# A minibinder for the helix and loop of a Vibrio acetyltransferase

Let's begin with the surface our binder covers: a short helix and the loop that follows it, on a GNAT family acetyltransferase from Vibrio. The helix offers two methionines, the loop offers an aromatic ring and exposed backbone, and charged residues line the edges. Everything we say about structure and binding comes from computer prediction, with nothing measured at the bench.

Here is the target: MTPSILIAQPSHLEGIHSLTAEWGHSASLEQTKFWLNAITDSDHHTMFVAKHEGEVRGWIVVEKRIFLDAGHKGEITALVVSQKARRMGIGKLLLAAAEQWTKELGLSHLVVRSNIARMESHAFYTMTGFEFKKTAHNYEKGLIWQ

And here is our starting minibinder, 69 residues long: SKAREFNEKVGAVAPIILENLKPSQYKKLQEKIDELKKELIEGNFSDDFKEHFMMLLNYLEQKLQEAMQ

Predicted complex (target, then binder):
């Protein structure tokens, strides 16, 4: 059966959550629910799920980003495909949906930041037409509220 | 540009190794990886670009060699 690509809905929560470990995240179901609601309520975000044989087998999140020098772009902020659904083209189907959404917003570019250690992701982006731009460090500062 | 062309060359080889690998292609693919590594080293690319693509080509080579064993 061919996988189907759907806009993420609340009924997909458990399937989305079950794949978070493959994304490298240990969020609780409650944290995933708050995150899913925030995405679905945002005009600057979209999320697609891939379903196959009644199960969520992957998902992708895209955000509209504002950049001074390059204008507005779509950014893939998460892309997850279940290891159990290997070699079914689910990643490419999710990517195609993200591309279409980005184009519907009138944007000409789709970008992604991928962890330097994740060679499988780098291969996927290279073979699907992404061009390597640069490697960068990430910094985080905790804020003190009082 | 030379960087875009190189990116496309790696993008053409990756799916063959990762998705559609056949034993009849093992030697040709190894030769292609070797050729790409040489082109990368000898080409006028930034250090960041060279480091990135060397890591990716080494990954692809590892997958090819695992299948050959």

On binder helix 1, R4 meets target E131, and N7 hydrogen bonds to the backbone of target F130 and F132. Binder V10 rests on target T126, while binder A14, P15 and E19 gather around target M127. On binder helix 3, D48, F49, H52 and F53 surround target F132, and binder M55, L56 and Y59 lie along the target helix.

Each candidate is made from, and compared with, the best design so far, which we call the working design.

## The target helix and its borders

We start with E19R+L56V, and predicted affinity falls sharply. Binder E19 normally forms a salt bridge with target K92, and binder L56 sits against target H122, A123 and T126. The candidate has no reliable placement, so we can only suspect charge repulsion, a gap left by the smaller valine, or both.

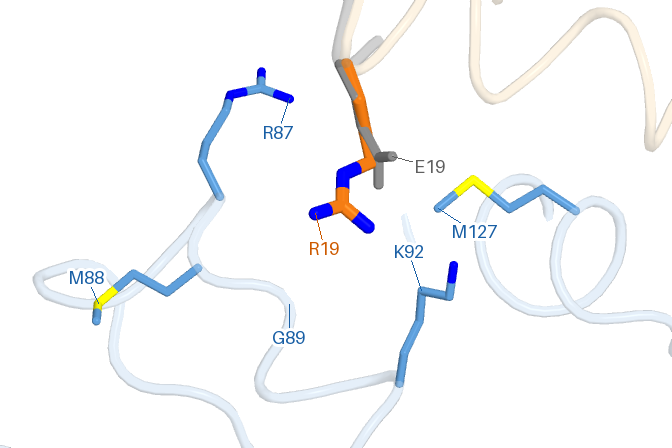
Here is E19R near target K92 and M127, with the old side chain gray, the new one orange and target residues blue. Here and below, any dashes link polar atoms that lie close in one sampled model; the discussion ignores those that don't recur across predictions.

P15V+D48E comes out level in the prediction, so we keep the working design. Valine takes over proline's contact with target M127. Glutamate still bonds to the backbone of target T135 but loses aspartate's additional hydrogen bond to that residue, which suggests that bond is dispensable.

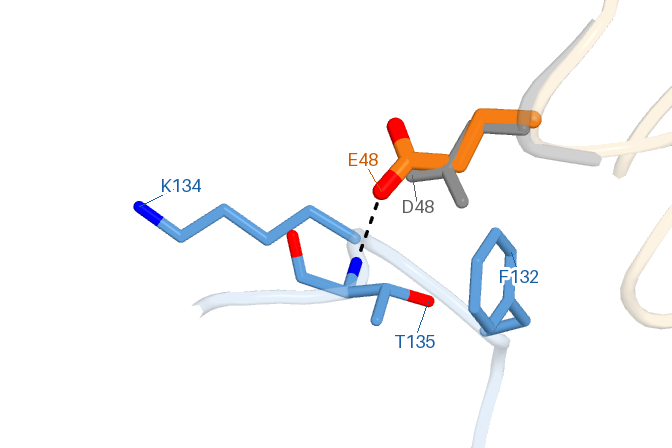
D48E appears beside target F132, K134 and T135.

With N7S+Y59W, predicted affinity hardly moves. Serine gives up the hydrogen bonds to the target loop, and tryptophan keeps target M119 and E120 but leaves A123. The salt bridge to target K92 also disappears. Either these losses cost little or something offsets them.

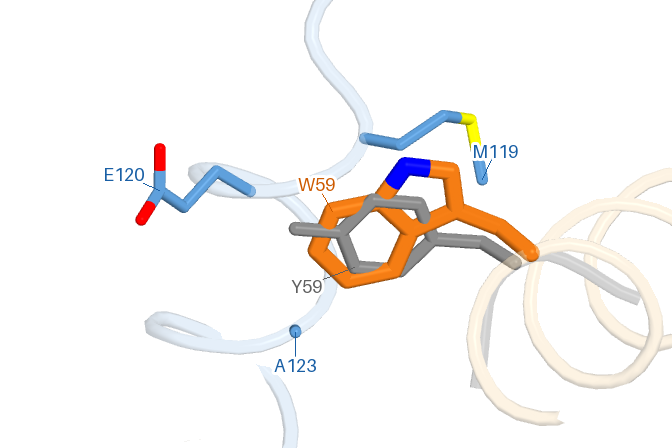
Y59W is shown with target M119, E120 and A123.

For P15F+E19Q, the predicted effect is neutral. Both new side chains still lean on target M127, although glutamine cannot form the salt bridge with target K92. Again, that charge pair looks optional.

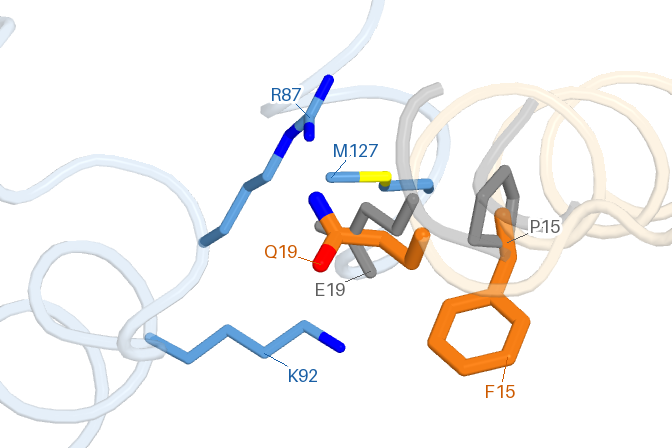
P15F+E19Q appears with target R87, K92 and M127.

A14E+F49G is predicted to bind far worse, and its position on the target is uncertain. Binder A14 lies against target M127, and binder F49 against target F132. One mutation puts a charge beside a greasy surface, while the other removes a ring and may loosen helix 3. Either could be responsible.

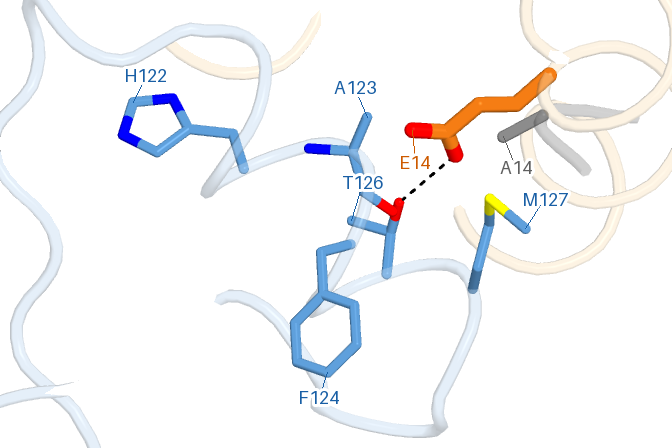
We see A14E near target A123, T126 and M127.

R4K+A14L leaves predicted affinity about where it is. Lysine stays against target E131, and leucine reaches beyond target M127 to A123 and T126. So position 14 has room for a larger nonpolar side chain, though this pair brings no gain and is set aside.

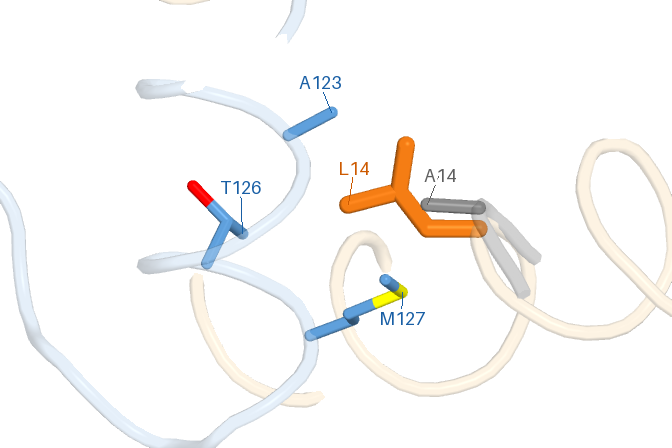
A14L is drawn with target A123, T126 and M127.

## The face of binder helix 3

V10A+H52Y+L56R comes out far behind in the prediction, with no dependable arrangement to inspect. In the working design, V10 touches target T126, H52 lies against target H122 and F132, and L56 covers the target helix. Burying arginine's charge there is plausibly costly, but we cannot separate the three mutations.

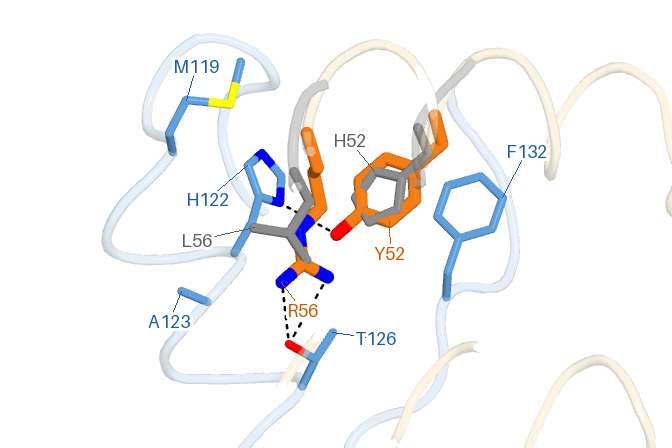
H52Y+L56R is shown among target M119, H122, A123, T126 and F132.

With N7M+P15K+L56W, the predicted effect is strongly negative, and the binder cannot be placed with confidence. Methionine cannot reproduce asparagine's bonds to the target loop, and lysine brings charge toward target M127. Positions 7 and 15 tolerate other mutations, so crowding by tryptophan at 56 is a reasonable, unproven suspect.

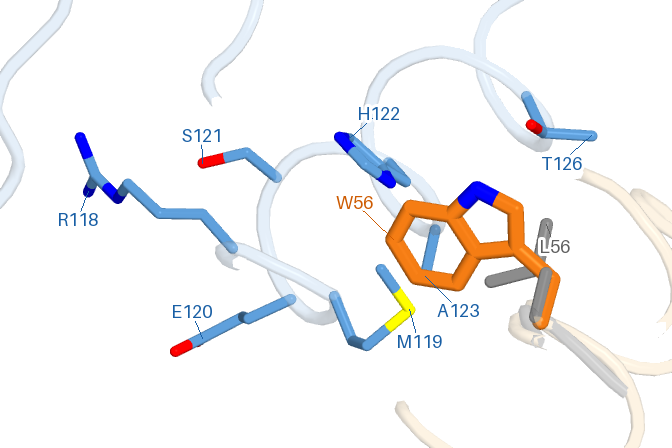
L56W is laid onto the earlier design's pose, near target M119, H122, A123 and T126.

R4N+M55Q is predicted to bind worse. Asparagine keeps the contact with target E131 and adds a hydrogen bond, while glutamine still meets target M119. The contacts alone don't explain the decline, though a polar amide may be a poorer partner for that methionine.

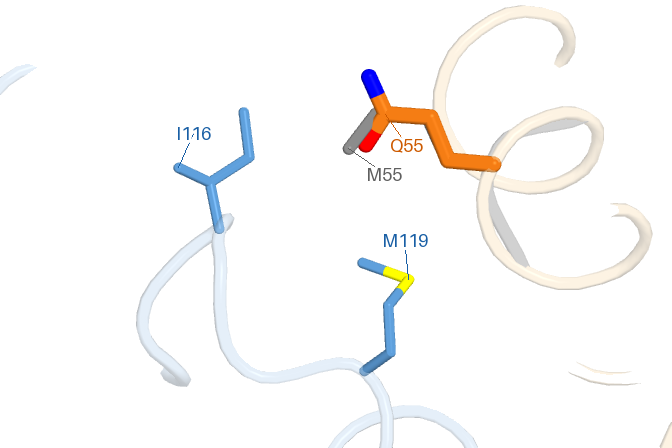
M55Q appears beside target I116 and M119.

For D48S+M55I, predicted affinity decreases steeply, and no trustworthy complex emerges. Serine may be too short to match aspartate's bonding to target T135, and branched isoleucine may fit target M119 less well than flexible methionine. Our working design is still the starting sequence.

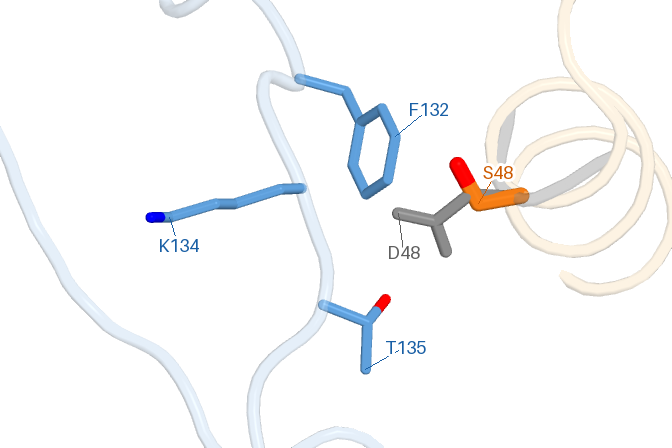
D48S is drawn with target F132, K134 and T135.

## Around target M127

K2E+P15M comes out ahead in the prediction and becomes the working design. Binder position 2 has no lasting target contact before or after. Methionine replaces proline against target M127, and binder L56 gains target M119, although that also happens in neutral candidates. Removing a proline may help helix 1, but the candidates with valine or phenylalanine here show no gain. Methionine's particular fit, or the charge change at position 2, may matter.

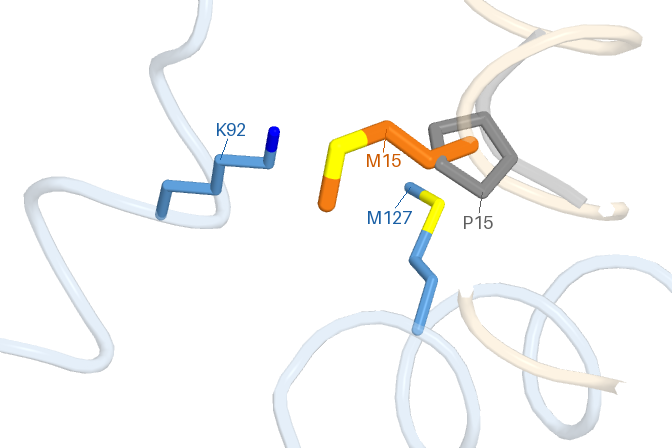
We see P15M with target K92 and M127.

With S1T+L18I, predicted affinity rises, and we carry both mutations forward. Neither residue at binder position 1 holds on to the target. Isoleucine 18 preserves a backbone hydrogen bond to target R87 and adds contact with target M127. Fuller nonpolar cover of that methionine is a plausible explanation, though L18I is not tested alone.

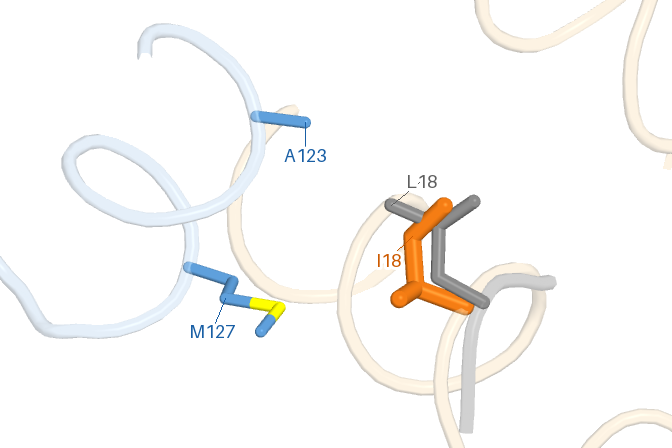
L18I is shown beside target A123 and M127.

## The target loop and the binder's framework

R4K+N7Y+Y59H is predicted to bind much worse. By now binder R4 forms a salt bridge with target E131, and lysine loses that contact entirely. Tyrosine 7 forfeits the backbone hydrogen bonds, and histidine 59 no longer reaches target A123. Binder M15, I18 and L56 also lose contact with target K92, M127 and M119 respectively, despite a new salt bridge from binder K63 to target E120. Neutral candidates tolerate R4K and similar losses at 7 and 59, so the damage may be cumulative.

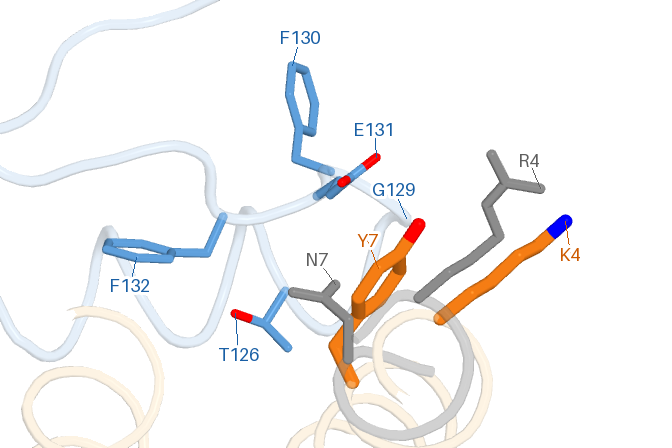
R4K+N7Y appears near target F130, E131 and F132.

For V10Q+H52V+L60I, predicted affinity falls a long way, leaving no credible binding geometry. Valine removes the ring that lies against target H122 and F132, and glutamine puts a longer, polar group by target T126. Binder L60 only grazes target A123, so the other two mutations seem likelier causes.

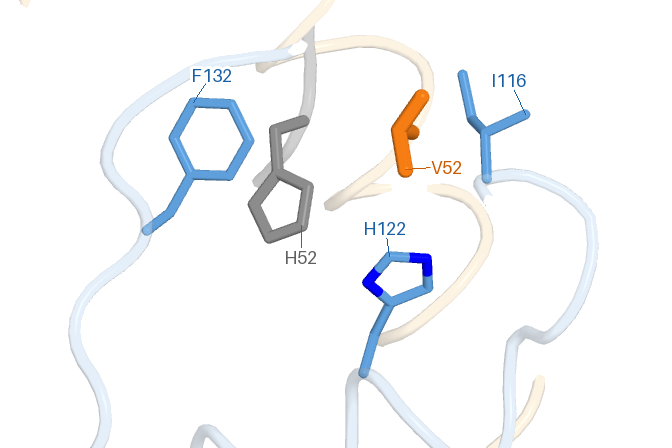
H52V is drawn with target I116, H122 and F132.

The predicted effect of A14G+D48N is negative. Asparagine retains the hydrogen bonding to target T135 but loses contact with target K134, along with the charge that could attract that lysine. Binder A14 now only brushes target A123 and M127, and glycine keeps just the latter. Glycine may also destabilize the helix.

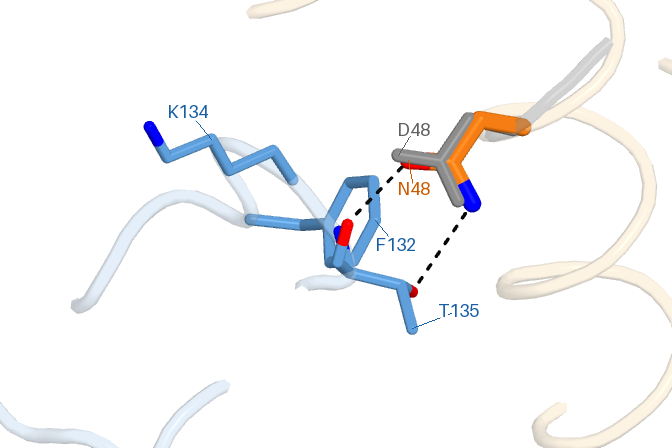
D48N appears with target F132, K134 and T135.

With F6L+I41V+Q65K, predicted affinity increases, and this becomes the working design. The mutations sit on binder helices 1, 2 and 3 respectively, and none has a stable target contact before or after. The contacts don't explain the gain, which might arise within the binder itself.

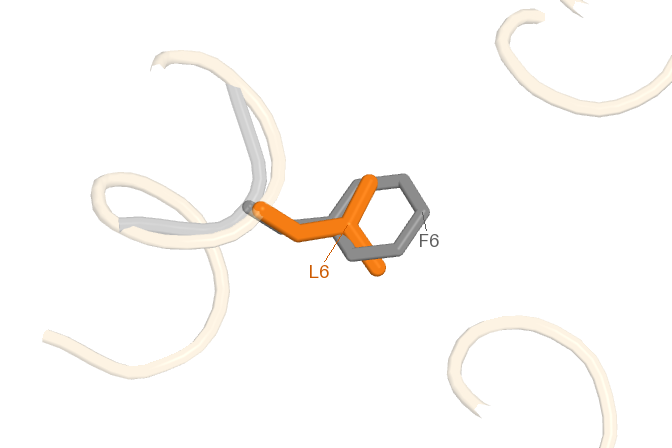
F6L is shown with no target residue close enough to draw.

## The whole interface

That working design is our overall best. It carries S1T+K2E+F6L+P15M+L18I+I41V+Q65K, has a confidently modelled interface, and is predicted to bind far better than the start.

Its sequence is: TEARELNEKVGAVAMIIIENLKPSQYKKLQEKIDELKKELVEGNFSDDFKEHFMMLLNYLEQKLKEAMQ

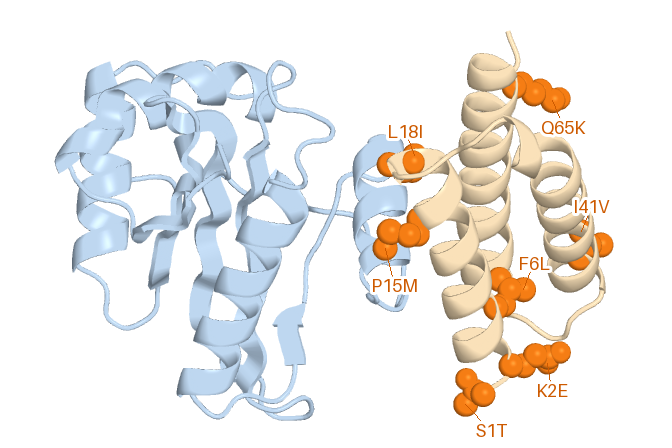
The whole complex shows the target in pale blue and the binder in pale orange, with side chains that differ from the start as orange spheres.

So what does this target want? Our mutations always come in groups, so advice on single positions remains inference. Along the target helix, the predictions favor nonpolar cover: binder M15 and I18 on target M127, binder V10 on target T126, and binder M55, L56 and Y59 around target M119.

At the loop, they favor the rings of binder F49, H52 and F53 around target F132, and an acidic residue at binder position 48 beside target K134 and T135. Binder R4, N7 and E19 supply polar contacts, but each can be replaced in some combination without predicted cost.

The predictions disfavor combinations that replace binder L56, change V10 and H52 together, strip the ring from 49, remove the charge at 48 or exchange M55. At binder position 14, they favor alanine or leucine over glutamate or glycine.